Engineer: How does a small helical binder grip a surface where exposed hydrocarbon side chains lie among polar groups? The target is the SCP2 sterol-binding domain-containing protein from Brevibacillus, and the binder is a 70-residue minibinder.

Target: MSEVEIALSKFIANTNSKPCEIAGFNAVYHITLQGKEVGEYEVIFANDRASYQRGFTLDAGCIVELSEADLLKWLNGQLNPAASIITGKLKIQGDMLFSIKLQTLLHTFQI

Starting design: DAEELKEELIRLVRRLLELLEDDEEAEIIKQFFEDMLEAAEEEEEDEEAYKEVIKFLKKFLEYYERIRSQ

This is the structural model for those sequences.
Amino acid sequence: MSEVEIALSKFIANTNSKPCEIAGFNAVYHITLQGKEVGEYEVIFANDRASYQRGFTLDAGCIVELSEADLLKWLNGQLNPAASIITGKLKIQGDMLFSIKLQTLLHTFQI
Amino acid sequence: DAEELKEELIRLVRRLLELLEDDEEAEIIKQFFEDMLEAAEEEEEDEEAYKEVIKFLKKFLEYYERIRSQ
């Protein structure tokens, strides 16, 4: 497993350990890693559970583009996502509330 | 104009924080936008990023103010 996949798996496991935090939350995120040929991940919140997979299979409400290094920092609680957004390091298309929700989950689990 | 976008973003963020001032459940959202405000004062501008944030803030504030007026 890649470093990104390890970090995503940890985030998903932490989120599923507290399903009350995602109760009723249904969302699909597309994450594209800058400069990677195979850096496409889909994060899905549905049925009070979170999951991820490689590639894009569903329509996303939020599309996120950032470097692999920044994604690892974000998943490890070391990225300032607000600053990254306005400097263009973290590109977001779609509903920004989904991005704030992601930050809330990451903050809760401090991974 | 980059300066106009920056001033508009700052104004909208401050407006949002004012509306959320007494909302204890919005603590993480308030911190997110407080961090954004600080970064807007210190960091290099990305005009497209500013436009996207401004678009979001306008929609969010319009929704929130509509609910309060009902």
């Amino acid at each position: 497993m890649s470093e990104v996949e390890i970090a995503l798996s940890k985030f998903i496991a932490n989120t599923n350990s507290k399903p009350c935090e995602i109760a009723g939350f249904n969302a699909v995120y597309h994450i594209t890693l800058q400069g990677k040929e195979v850096g496409e991940y889909e994060v899905i919140f549905a049925n009070d559970r979170a999951s991820y997979q490689r590639g894009f299979t569903l329509d996303a409400g939020c599309i996120v583009e950032l470097s692999e290094a920044d994604l690892l920092k974000w998943l490890n609680g070391q990225l300032n996502p607000a600053a990254s957004i306005i400097t263009g390091k973290l590109k977001i298309q779609g509903d920004m509330l989904f991005s704030i929700k992601l930050q809330t989950l990451l903050h809760t689990f401090q991974i | 104009d980059a300066e106009e976008l920056k001033e508009e973003l700052i104004r909208l963020v401050r407006r949002l924080l004012e509306l959320l001032e007494d909302d204890e459940e919005a603590e993480i959202i308030k911190q997110f936008f407080e961090d954004m405000l600080e970064a807007a004062e210190e960091e290099e501008e990305d005009e497209e990023a500013y436009k996207e944030v401004i678009k979001f803030l306008k929609k969010f504030l319009e929704y929130y103010e509509r609910i309060r007026s009902q």

Analyst: Covering hydrocarbon frees water, but burying a polar group without a partner costs energy. The starting binder lays its second and third helices across the target's Ala82, Ile85, Ile86, Met96, Leu97 and Ile100. Every structure and binding effect here comes from computation, not measurement.

Engineer: What does V53N do?

Analyst: Predicted binding is weaker. The binder's Val53, in helix 3, rests against the target's Met96, and an amide plausibly suits that greasy neighbor poorly. The mutant has no reliable placement, so its contacts are unknown.

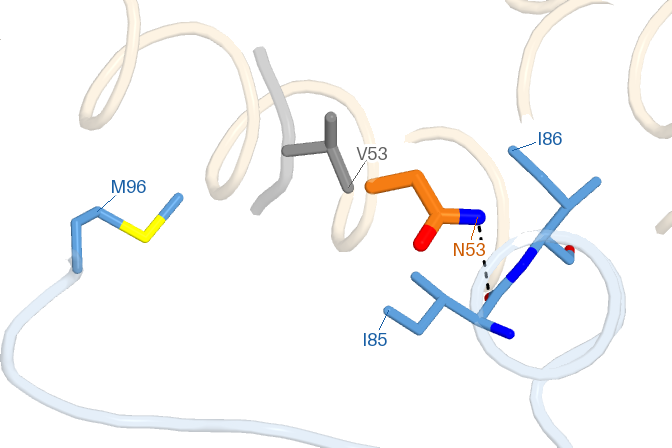
V53N near the target's Ile85, Ile86 and Met96, with the old side chain gray, the new one orange and target residues blue. Only one of the repeated predictions is pictured each time, with dashes for its possible hydrogen bonds; the text counts only contacts that most of the models share.

Engineer: And A39L+A49F+F56Y?

Analyst: The combination is predicted to be deleterious. Both alanines originally meet the target's Ile86, while the binder's Phe56 covers Met96 and Leu97. Larger side chains may crowd the interface, but the pose is uncertain and no single mutation can be blamed.

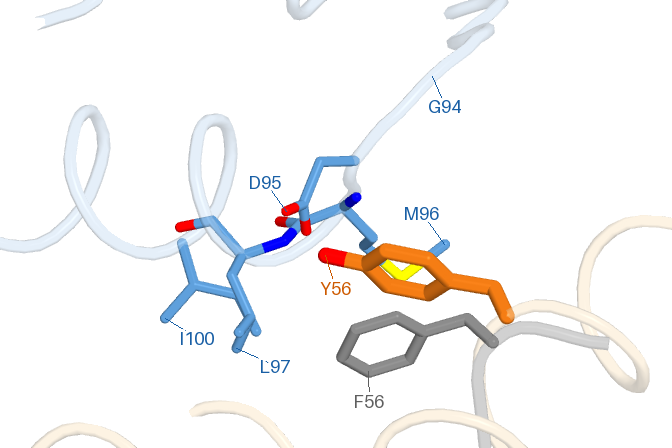
F56Y, laid onto the earlier pose, near the target's Met96, Leu97 and Ile100.

Engineer: What about V13I+L61I?

Analyst: These are predicted to be neutral. Neither position, in helices 1 and 3, holds a lasting contact with the target before or after, and both stay aliphatic.

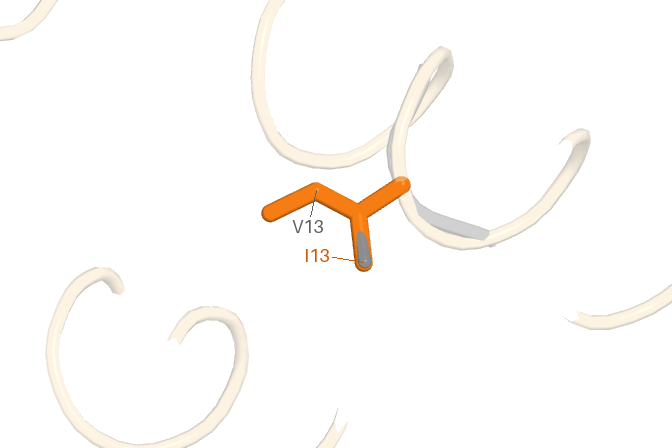
V13I, with no target residue near enough to draw.

Engineer: How does E45Q fare?

Analyst: Predicted binding hardly changes. This binder loop residue only grazes the target's Ile86 as either acid or amide, so its charge seems to matter little.

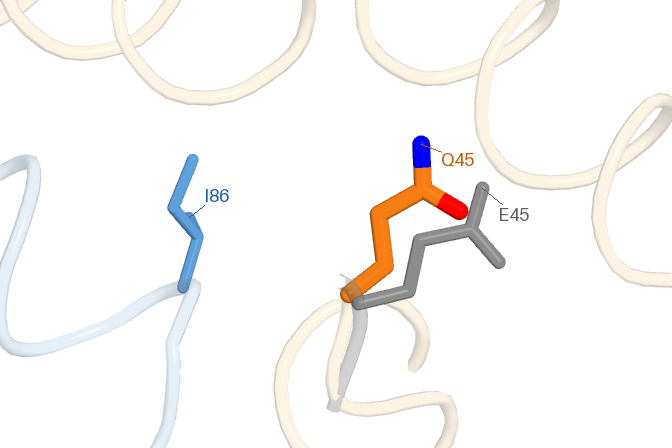
E45Q beside the target's Ile86.

Engineer: And I28A+F33L+D35S, in helix 2?

Analyst: The modelled interaction holds about level. The binder gives up close contact with the target's Thr104 and His107 at position 28, Ile100 at 33, and Asn80 at 35. The contacts don't explain why this costs so little.

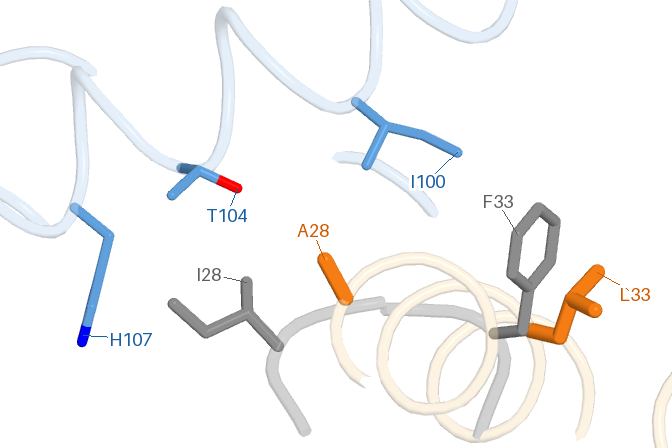
I28A+F33L near the target's Ile100, Thr104 and His107.

Engineer: What happens with F32W+D46N+F56W?

Analyst: Predicted binding stays similar. The binder's Trp32 keeps the phenylalanine's contacts with the target's Pro81, Ala82, Ile85 and Ile100, and adds Gln103. Trp56 retains Met96 but trades Leu97 for Ser99, while position 46 moves its hydrogen bond from the Ile86 backbone to that of Thr87. Gains and losses may cancel, and the starting design remains the current lead.

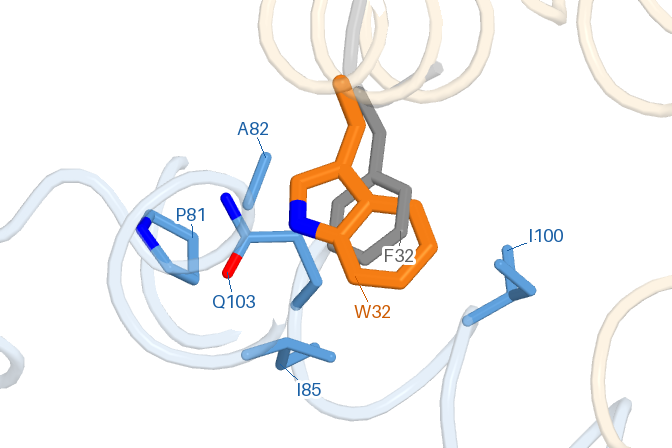
F32W among the target's Pro81, Ala82, Ile85, Ile100 and Gln103.

Engineer: And I29P+F32M+A49R?

Analyst: This set is predicted to destabilize the complex, and the mutant's placement is doubtful. Proline may disrupt helix 2, methionine replaces a broadly engaged ring, and arginine brings charge near the target's Ile86. Any of these could contribute.

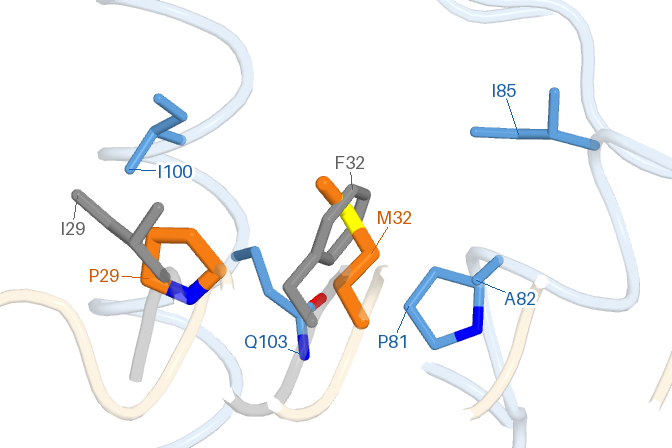
F32M+I29P near the target's Pro81, Ala82, Ile85 and Ile100.

Engineer: What does A49Q+F60A do?

Analyst: Predicted binding is much stronger, making this the current lead. Where the binder's Ala49 simply touched the target's Ile86, Gln49 hydrogen-bonds to the Ile85 backbone and lies against Thr87 and Gly88. Position 60 exchanges Leu97 for Met96, and the whole binder shifts. The amide's new partner and the removal of a bulky ring may both help it settle, though their shares are unknown.

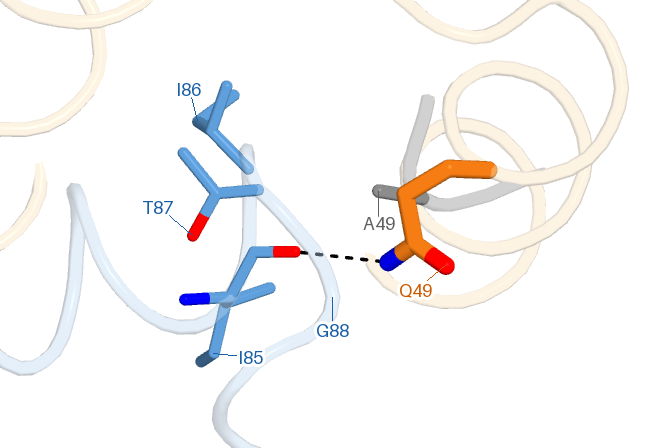
A49Q by the target's Ile85, Ile86, Thr87 and Gly88, with the earlier binder laid onto the new pose.

Engineer: From there, A39L+Q49S?

Analyst: The modelled interaction gets weaker. The binder's Ser49 loses the bond to the target's Ile85 backbone, presumably being too short. Leu39 meets Ala82 and Ala83 instead of Ala83 and Ile86, and the binder's Glu43 loses Ile86 and Thr87. Either mutation could be responsible.

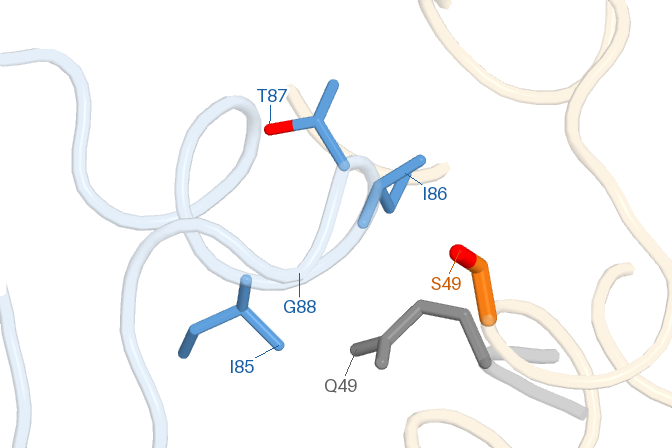
Q49S near the target's Ile85, Ile86, Thr87 and Gly88.

Engineer: How about Y63V+Y64K?

Analyst: The pair is predicted to be strongly deleterious. In the current lead, Tyr63 spans the target's Met96, Leu97 and Ile100, and Tyr64 also covers Ile100. Neither replacement stays in contact, and the binder moves. These helix 3 rings probably shield a hydrophobic patch that a short valine and a charged lysine cannot.

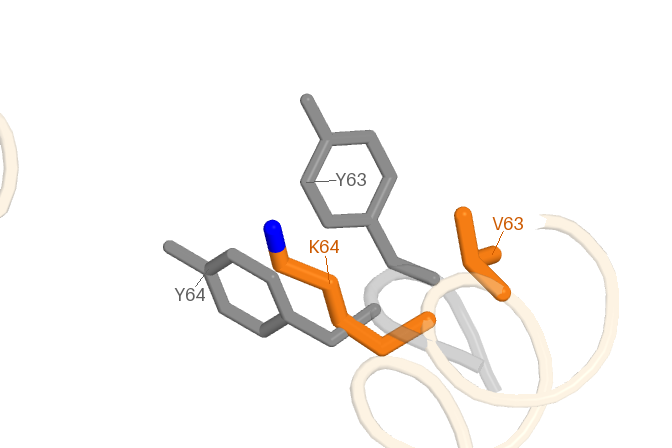
Y63V+Y64K, with the earlier binder laid onto the new pose.

Engineer: And K59V?

Analyst: Predicted binding weakens. The binder's Lys59 donates a hydrogen bond to the backbone of the target's Gly94. Valine touches Met96 instead, which apparently doesn't repay the lost bond.

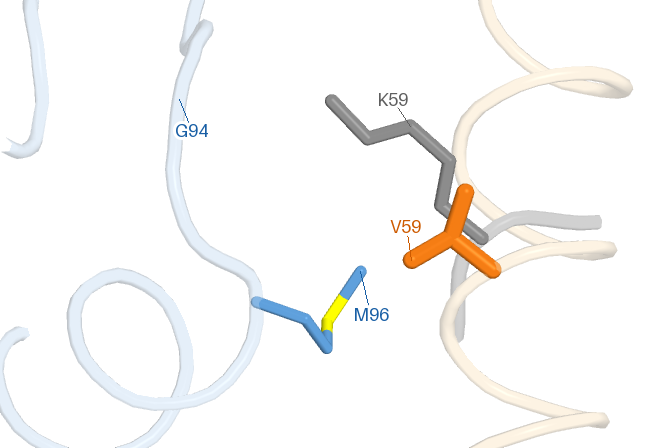
K59V near the target's Gly94 and Met96.

Engineer: What about E45V?

Analyst: It is predicted to be beneficial and joins the current lead. The binder's Glu45 had no lasting target contact, whereas valine nestles against the target's Ile86, and Gln49 gains a bond to that residue's backbone. Since glutamine made no difference earlier, hydrophobic contact seems a likelier cause than charge removal.

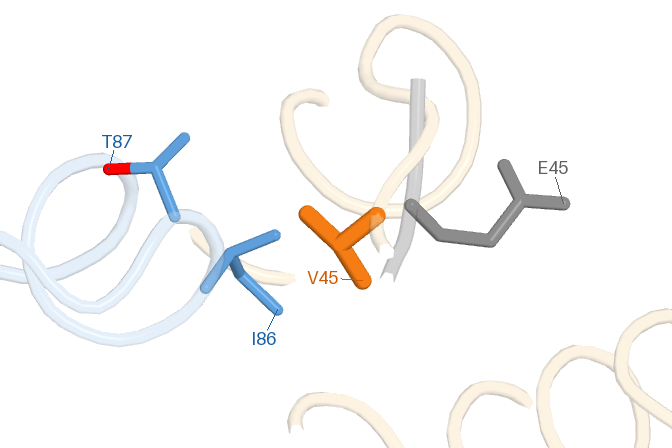
E45V beside the target's Ile86 and Thr87.

Engineer: And I28V+A40V?

Analyst: The predicted effect is neutral. The binder's Val28 keeps the target's Thr104 and His107, and Val40 fits more closely against Ile86 than alanine did. Losses elsewhere, including Gln49's bond to Ile86, may offset that. Neither mutation is kept.

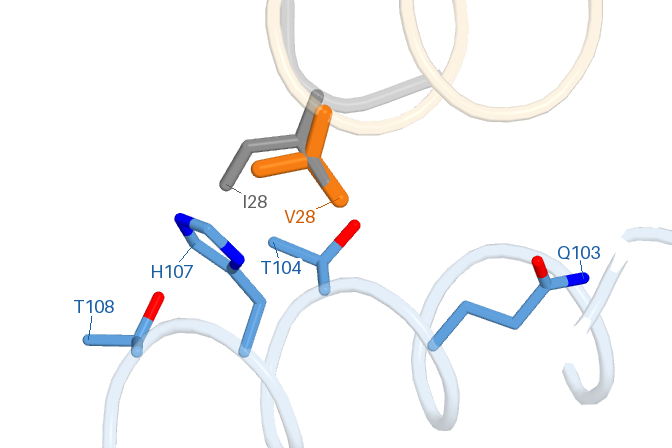
I28V near the target's Thr104 and His107.

Engineer: What comes of V53I+F56Y+A60G?

Analyst: The modelled interaction gets much weaker. The binder's Ile53 keeps valine's contacts with the target's Ile85 and Ile86, but Tyr56 leaves Ile85 and hydrogen-bonds to Ser99. Gly60 scarcely reaches Met96, and Tyr63 loses Met96 and Ile100. The new bond seems poor compensation for looser hydrophobic packing, and glycine may also soften the helix.

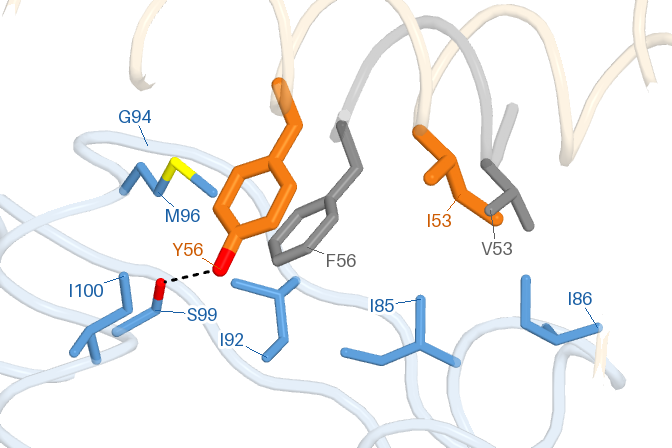
F56Y+V53I near the target's Ile85, Ile86, Met96 and Ser99.

Engineer: And F56I alone?

Analyst: Predicted binding is far weaker. The binder's Phe56 bridges the target's Ile85 and Met96; isoleucine keeps Met96 but swaps Ile85 for Ile92. With tryptophan tolerated in an earlier combination, this suggests a need for a broad ring, beyond mere hydrophobicity.

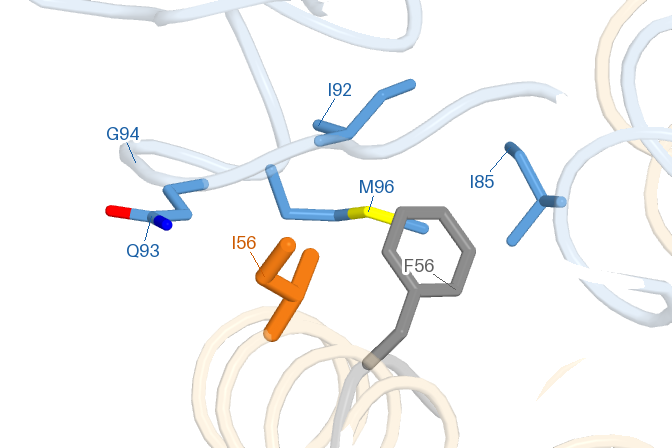
F56I among the target's Ile85, Ile92 and Met96.

Engineer: How does E52K+V53N+L61I fare?

Analyst: It is predicted to stabilize the complex and becomes the current lead. The binder's Asn53 gives up valine's contact with the target's Ile85 but stays against Ile86 and hydrogen-bonds to its backbone, as Gln49 loses its own bond there. Positions 52 and 61 remain clear of the target. V53N alone was unfavorable in the starting design, so the shifted pose may now offer the amide a partner, though the accompanying mutations could also matter.

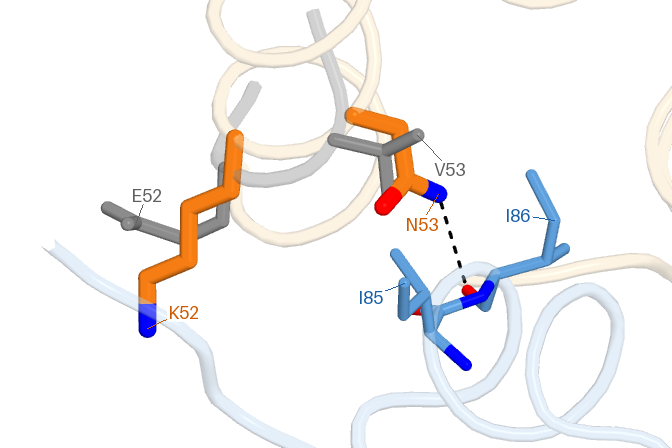
V53N+E52K near the target's Ile85 and Ile86.

Engineer: And E43Q+Q49L+Y64F?

Analyst: Together they are predicted to be deleterious. The binder's Leu49 touches the target's Thr87 and Gly88 but cannot hydrogen-bond to Ile85. Gln43 keeps Thr87 and loses Ile86, while Phe64 still covers Ile100. The missing bond is a plausible cause, echoing the serine mutant, but isn't isolated.

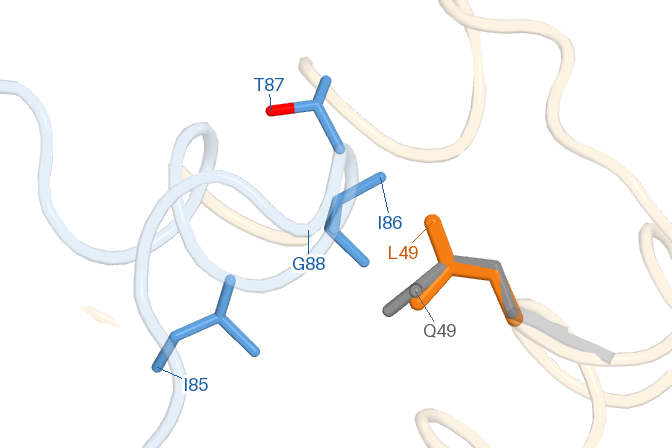
Q49L near the target's Ile85, Ile86, Thr87 and Gly88.

Engineer: What does A39L do by itself?

Analyst: The modelled interaction weakens. Leucine again trades the target's Ile86 for Ala82, and the binder's Glu43 loses Thr87. Every mutant carrying it fares worse, suggesting that helix 2 sits too close here for that bulk.

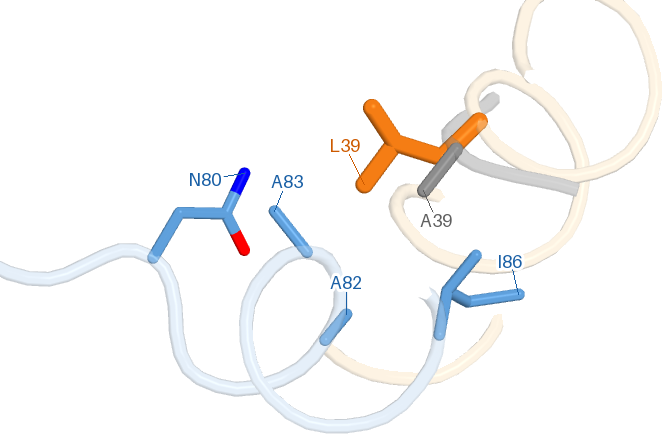
A39L near the target's Ala82, Ala83 and Ile86.

Engineer: Which design is best overall?

Analyst: The one carrying E45V+A49Q+E52K+V53N+F60A+L61I. Its predicted binding is much stronger than the starting design's, and its interface is modelled with confidence.

Final design: DAEELKEELIRLVRRLLELLEDDEEAEIIKQFFEDMLEAAEEEEVDEEQYKKNIKFLKKAIEYYERIRSQ

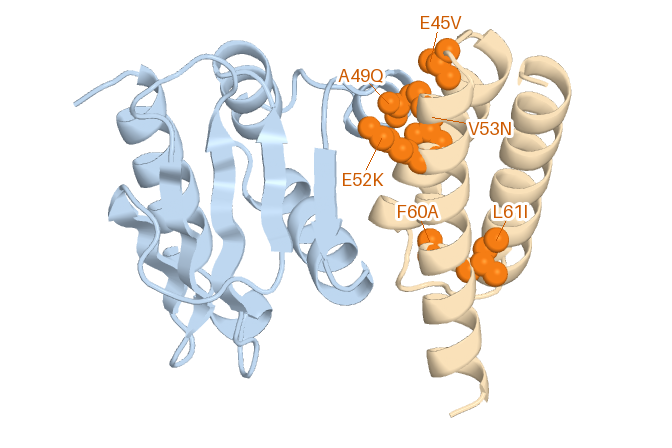
The final complex, with the target pale blue, the binder pale orange and side chains that differ from the start as orange spheres.

Engineer: So what does this target want from a binder?

Analyst: The predictions favor hydrophobic cover combined with side chains that reach the target's backbone. The binder's Phe32 and Met36 cover the target's Ala82 and Ile85, Phe56 bridges Ile85 and Met96, and Tyr63 and Tyr64 shield the region around Ile100. The binder's Gln49, Asn53 and Lys59 hydrogen-bond to the backbones of Ile85, Ile86 and Gly94 respectively, with Asn53 favored only in the later setting. Alanine suits binder positions 39 and 60. Valine is favored at 45, although its Ile86 contact isn't a firm feature of the final model.

The predictions argue against leucine at 39, isoleucine at 56, removing both tyrosine rings, and replacing the hydrogen-bond donors at 49 or 59 with hydrocarbon.